# Design review: a minibinder for a lichenan-specific enzyme IIA

The target was the enzyme IIA component of a bacterial lichenan-specific phosphotransferase system. Its binding site was mostly helical, with a short stretch of loop.

Target sequence: MSVEEISFQIILYGGNARTLAMEAMKHAKASEFELAEQKIEEANEEMSKAHRYQTDLIQGEIRGEEVELRLLLIHAQDHLMNAITVIDLAQEVIELHKKINLSKGDYYVKS

Starting minibinder, 73 residues: SAEEAKGMTRAGVWKLLPEVFWLLLIALRKSKDPETRKKLKEIADALDGMNGPPEEAVKALELREQLQEILAQ

The predicted pose of the binder on its target:
Amino acid sequence: MSVEEISFQIILYGGNARTLAMEAMKHAKASEFELAEQKIEEANEEMSKAHRYQTDLIQGEIRGEEVELRLLLIHAQDHLMNAITVIDLAQEVIELHKKINLSKGDYYVKS
Amino acid sequence: SAEEAKGMTRAGVWKLLPEVFWLLLIALRKSKDPETRKKLKEIADALDGMNGPPEEAVKALELREQLQEILAQ
Repeated sequence: MSVEEISFQIILYGGNARTLAMEAMKHAKASEFELAEQKIEEANEEMSKAHRYQTDLIQGEIRGEEVELRLLLIHAQDHLMNAITVIDLAQEVIELHKKINLSKGDYYVKS
Repeated sequence: SAEEAKGMTRAGVWKLLPEVFWLLLIALRKSKDPETRKKLKEIADALDGMNGPPEEAVKALELREQLQEILAQ
């Protein structure tokens, strides 16, 4: 598999992970916390797939299969890091919504 | 650090793994010494075995430190 093909797979699975993390936040806004957590787990599974392609590059480099440092590979890292950031923030958003949802009864009942 | 590793989420571990990947690739390109390259292969095998759960944080930080030390030489 060429560096360009591997880079495309990293972009694909990173993009899938980012999309799933965005969906998790939509579920959290709707107080669907079990579904939100399921979407995060699916996002982590997509990240694992991207990681496999990335480590395959390193193993190839070790075996002497010289990795070409293409702009597409560098761009794929940007997609990967963006996905990671969105997942991290989505988990914080889920926890924030859980806390807000728990306290809503106290506010509305007291006021 | 061990404190940083304790607080790290799965997303935090994922952030660390691409950093280890780039440091490893750089080290492989700069290092011709067979003993150093043997160590880099061990690091590569460890990285390949990781899936990103939070319990891997300590190992990921160790790999980063080893690579930073190699590259500082």

The site took in target helical residues from N44 to I62, loop residues E66, V67 and L69, and further helical residues from L73 to Q91. Each mutant was made from the running best, initially the starting design. All structures and binding changes came from a model's predictions, and none was measured.

## 1. A11E and L25S

The change was A11E with L25S, and the predicted verdict was strongly destabilizing for binding. In binder helix 1, A11 had rested against target D88, and L25 against target I58 and E61. The mutant could not be placed reliably on the target. Charge repulsion from D88 and lost hydrophobic cover over I58 were both plausible causes.

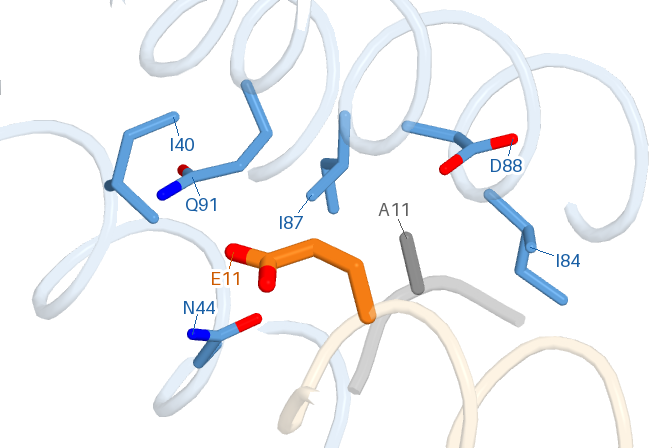
A11E near target I84, I87 and D88, with the old side chain gray, the new one orange and target residues blue. Each close-up shows one of several predicted models, with close polar atoms joined by dashes; the text follows the consensus of the predictions, so the two can differ.

## 2. G49A and P53E

Under G49A and P53E, predicted binding was better, and this mutant became the running best. Neither A49 in binder helix 2 nor E53 in the following loop held a steady target contact. Nearby, binder N51 gained hydrogen bonds to target S48 and R52, while binder D48 lost its salt bridge to R52. Alanine may have steadied the helix end, but neither mutation was tested alone.

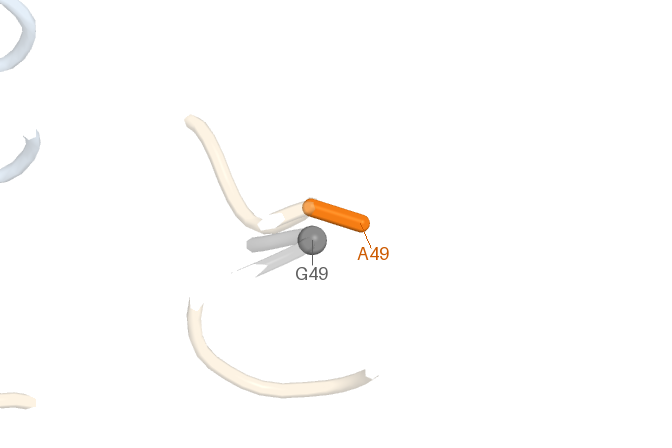
G49A, with no target residue close enough to be drawn.

## 3. L24A, L47F and M50I

The L24A, L47F and M50I mutant's modelled engagement likely remained steady, and it was not kept. Shortening L24 in binder helix 1 nearly removed its contact with target I58, while F47 in helix 2 reached that same residue, perhaps compensating. In the binder loop, I50 added a backbone hydrogen bond to target R52 as binder N51 lost its own bond there.

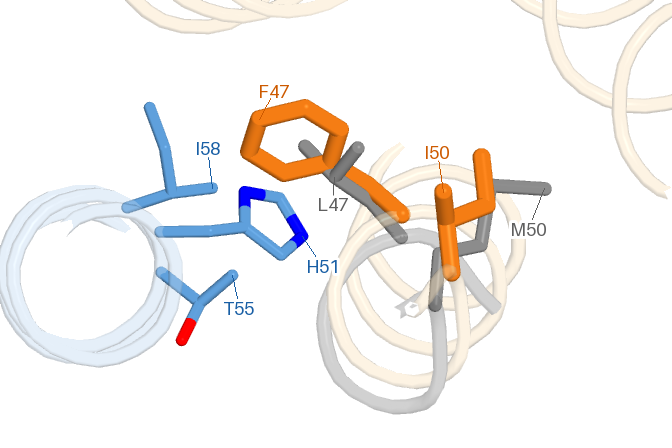
L47F and M50I with target H51, T55 and I58.

## 4. L47A and M50Y

For L47A with M50Y, the computed verdict was destabilizing for binding. Both binder positions kept their backbone hydrogen bonds to target H51, but A47 lost the leucine's packing against target H51 and T55. Binder N51 also lost its bonds to target S48 and R52. Since phenylalanine had been tolerated, position 47 may have needed nonpolar bulk, although Y50 could also have disturbed the loop.

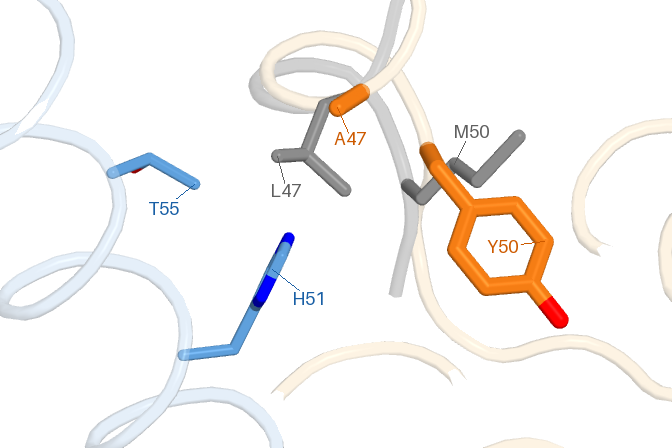
L47A and M50Y with target H51 and T55.

## 5. K38A and D48Y

With K38A and D48Y, binding was predicted to be better, and both helix 2 mutations were carried forward. Binder D48 had touched and hydrogen-bonded to target T55; Y48 instead lay against target R52, a common arrangement for an aromatic ring and an arginine. Binder F21 picked up contact with T55. Position 38 had no steady target contact before or after, though an indirect effect remained possible.

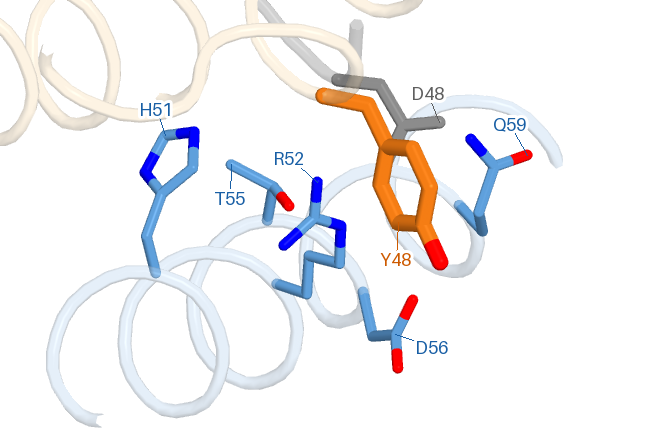
D48Y with target R52, T55 and D56.

## 6. W14N, F21L and M50Q

The W14N, F21L and M50Q mutant's engagement was predicted to fade sharply, and no dependable bound arrangement emerged. In binder helix 1, W14 had hydrogen-bonded to target N44 and contacted M47, S48, H51 and I84, while F21 had covered target Q54, T55, L57 and I58. Binder M50 had only grazed the target, so losing the two rings seemed the likelier cause.

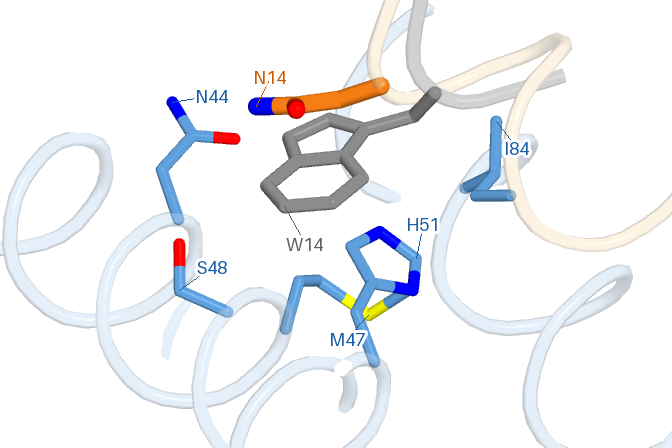
W14N with target N44, M47, S48, H51 and I84.

## 7. Y48D and Q68K

The change was Y48D with Q68K, and it was predicted to destabilize binding. Binder D48 returned to target T55, giving up the tyrosine's contact with target R52. Binder F21 lost T55, and binder R37 lost a hydrogen bond to the backbone of target I62. Position 68 in binder helix 3 made no lasting target contact, but its share of the decline could not be separated.

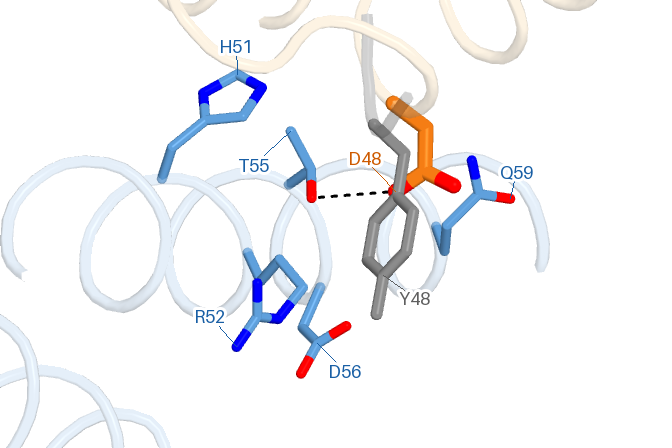
Y48D with target R52, T55 and Q59.

## 8. A11L, L17Y and L47R

Under A11L, L17Y and L47R, modelled binding was far worse. Binder L11 still met target D88, Y17 added target M47, and R47 formed hydrogen bonds to target Q54 and T55. Elsewhere, binder R10 lost its salt bridge to target E41, and binder W22 its hydrogen bond to target Q77. These mixed changes did not clearly explain so large a drop; crowding or partial burial of the arginine's charge may have contributed.

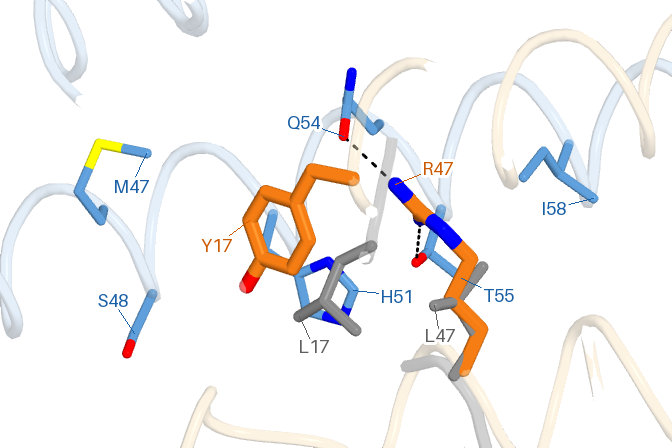
L47R and L17Y with target M47, H51, Q54 and T55.

## 9. P18A, A46E and Y48D

The P18A, A46E and Y48D mutant's computed engagement likely intensified, making it the running best. Binder A18 only brushed target M81, where proline had packed, but binder K15 shifted from target I84 to M81, and F21 reached target Q77. Binder E46 made no steady contact, while D48 hydrogen-bonded to target T55 and, through backbone, R52. Removing proline may have regularized helix 1. Y48D had now accompanied both a loss and a gain, leaving its own effect unsettled.

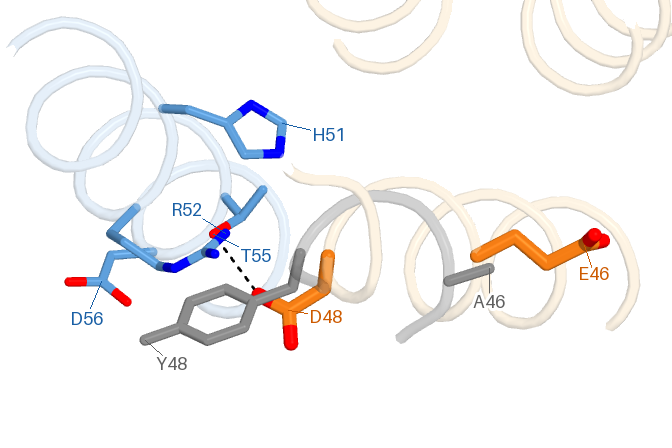
Y48D and A46E with target H51, R52, T55 and D56.

## 10. K15R, I26M, L63N and E65D

For K15R, I26M, L63N and E65D, the predicted verdict was stabilizing for binding, and all four were kept. In binder helix 1, R15 retained target M81, added I84 and formed a salt bridge with D88. Binder M26 reached target L69, where isoleucine had made no steady contact. The two helix 3 positions stayed out of the interface, so the longer reach of R15 and M26 was the most direct explanation.

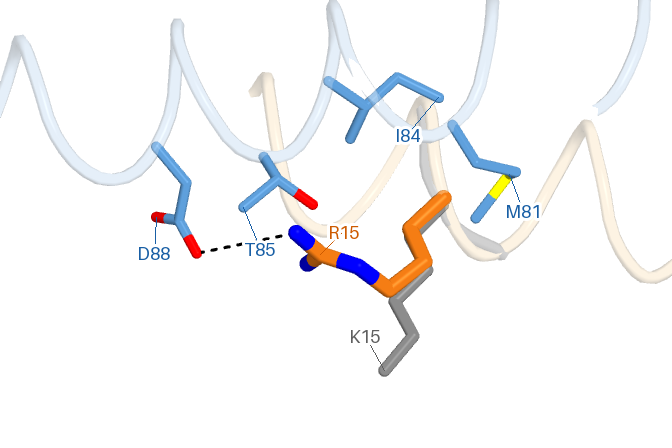
K15R with target M81, I84, T85 and D88.

## 11. L24P and R29P

With L24P and R29P, expected binding was worse. Binder P24 still touched target I58, but P29 lost the arginine's hydrogen bond to the target V67 backbone and its contact with L69. Binder M26 also lost L69, and binder L47 no longer packed against target H51 and T55. Two prolines probably distorted helix 1, which would account for these wider losses.

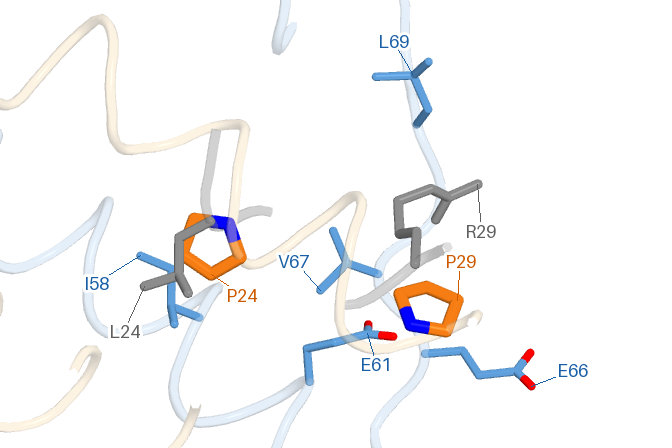
R29P and L24P with target I58, E61, V67 and L69.

## 12. R10V and D48M

The R10V and D48M mutant's predicted engagement faded greatly. In binder helix 1, V10 maintained contact with target N44. Binder M48 lay against target T55 and Q59 but lacked the aspartate's salt bridge to R52 and hydrogen bond to T55. Those losses may have mattered, yet tyrosine had earlier fared well without either bond, so R10V remained a possible cause.

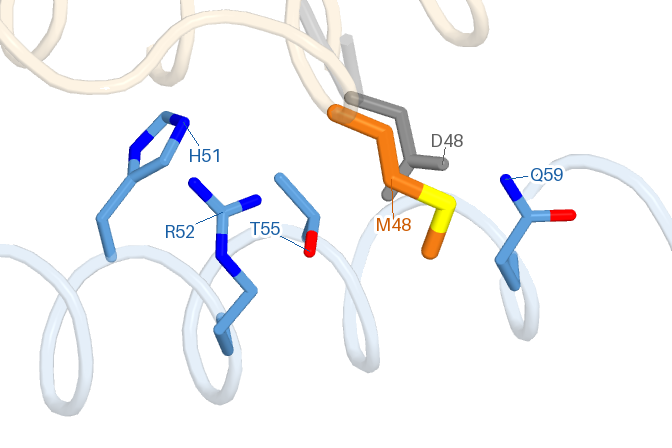
D48M with target R52, T55 and Q59.

## 13. L25I, R29E and D45N

The change was L25I, R29E and D45N, with a computed verdict of strongly destabilizing for binding. Binder I25 kept target I58 and traded E61 for V67, while N45 in helix 2 hydrogen-bonded to target Q59. Binder E29 lost the bond to the target V67 backbone, and M26 lost target L69. Glutamate cannot replace arginine as a hydrogen-bond donor, and it may also have been repelled by target E61.

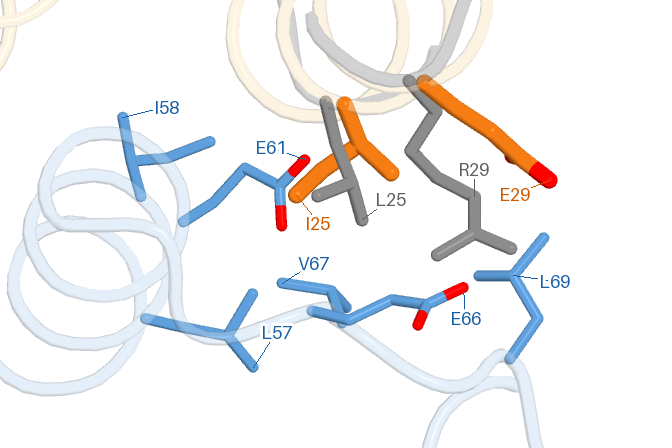
L25I and R29E with target I58, E61, V67 and L69.

## 14. W14S and D48N

Under W14S and D48N, predicted binding was far worse. Of the tryptophan's target partners, binder S14 retained only I84, losing N44, M47, S48 and H51. Binder N48 preserved the aspartate's hydrogen bonds but not its salt bridge to target R52. As in mutant 6, the missing indole ring seemed the main cause, and new polar contacts from binder R10 and R15 did not compensate.

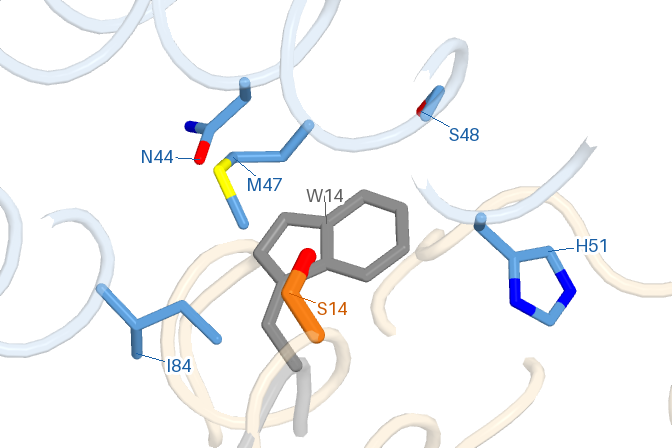
W14S with target N44, M47, S48, H51 and I84.

## 15. F21L and R29E

The F21L and R29E mutant's modelled engagement fell away steeply. Binder L21 kept target Q54 but lost L57, I58 and Q77, suggesting that a smaller hydrophobic side chain could not span the patch. Binder E29 again let go of the target loop at V67 and L69. Each mutation had appeared in an earlier large loss, but neither was isolated.

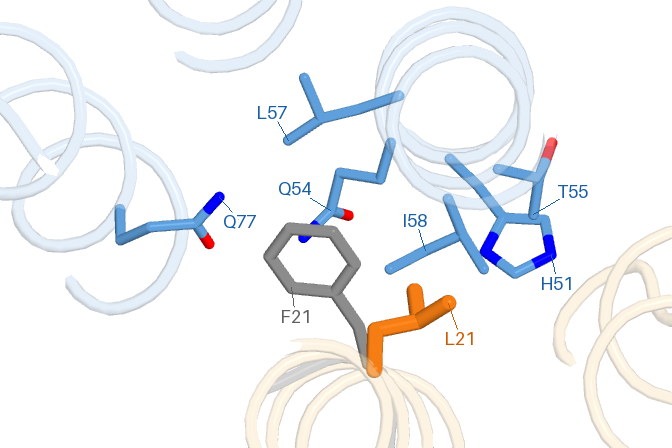
F21L with target Q54, L57, I58 and Q77.

## 16. R15N, F21H, W22L and K41E

For R15N, F21H, W22L and K41E, the prediction was strongly destabilizing for binding. Binder N15 lost the salt bridge to target D88 and scarcely reached M81 and I84. Binder H21 hydrogen-bonded to the target Q54 backbone but lost L57 and Q77, and binder L22 lost Q77 too. E41 in binder helix 2 still met target I62, so the thinning of the helix 1 face was the likelier cause.

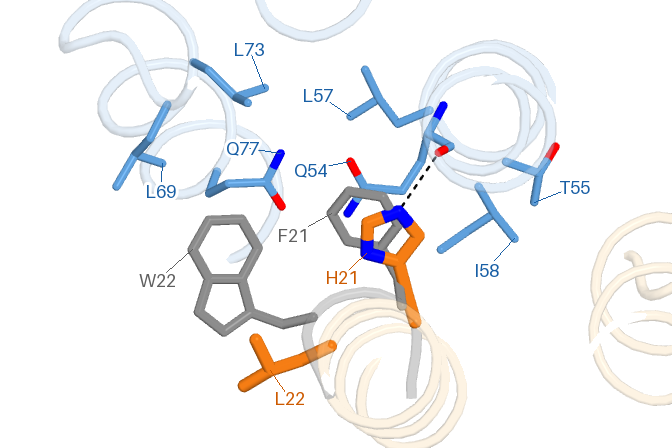
F21H and W22L with target Q54, L57, I58 and Q77.

## The resulting design

Mutant 10 was the overall best, with far better predicted binding than the start and a confidently modelled interface. It carried K15R, P18A, I26M, K38A, A46E, G49A, P53E, L63N and E65D.

Final sequence: SAEEAKGMTRAGVWRLLAEVFWLLLMALRKSKDPETRAKLKEIADELDAMNGEPEEAVKALENRDQLQEILAQ

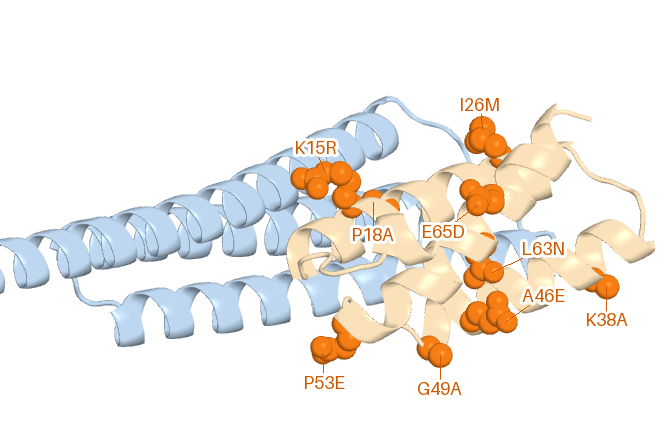
The whole final complex, with the target pale blue, the binder pale orange and side chains that differ from the start as orange spheres.

## What the target wanted

The predictions favored an interface carried by binder helix 1, though mutations always came in groups and single-position preferences were therefore inferred. Large aromatic side chains formed its core: W14 between target M47, H51 and I84, F21 across target Q54, L57, I58 and Q77, and W22 beside Q77. Long side chains extended it, with R15 pairing with target D88, M26 reaching target L69, and R29 bonding to the target V67 backbone. Binder leucines 24, 25 and 28 covered target I58, E61 and I62.

On binder helix 2, the predictions favored a bulky nonpolar residue at 47 against target H51 and T55, and accepted aspartate or tyrosine at 48 depending on context. Alanine in place of binder P18 and G49 accompanied gains. The predictions disfavored designs that shrank the aromatics, put prolines into helix 1, placed alanine or arginine at 47, or set acidic side chains at binder positions 11 and 29, opposite target D88 and E61.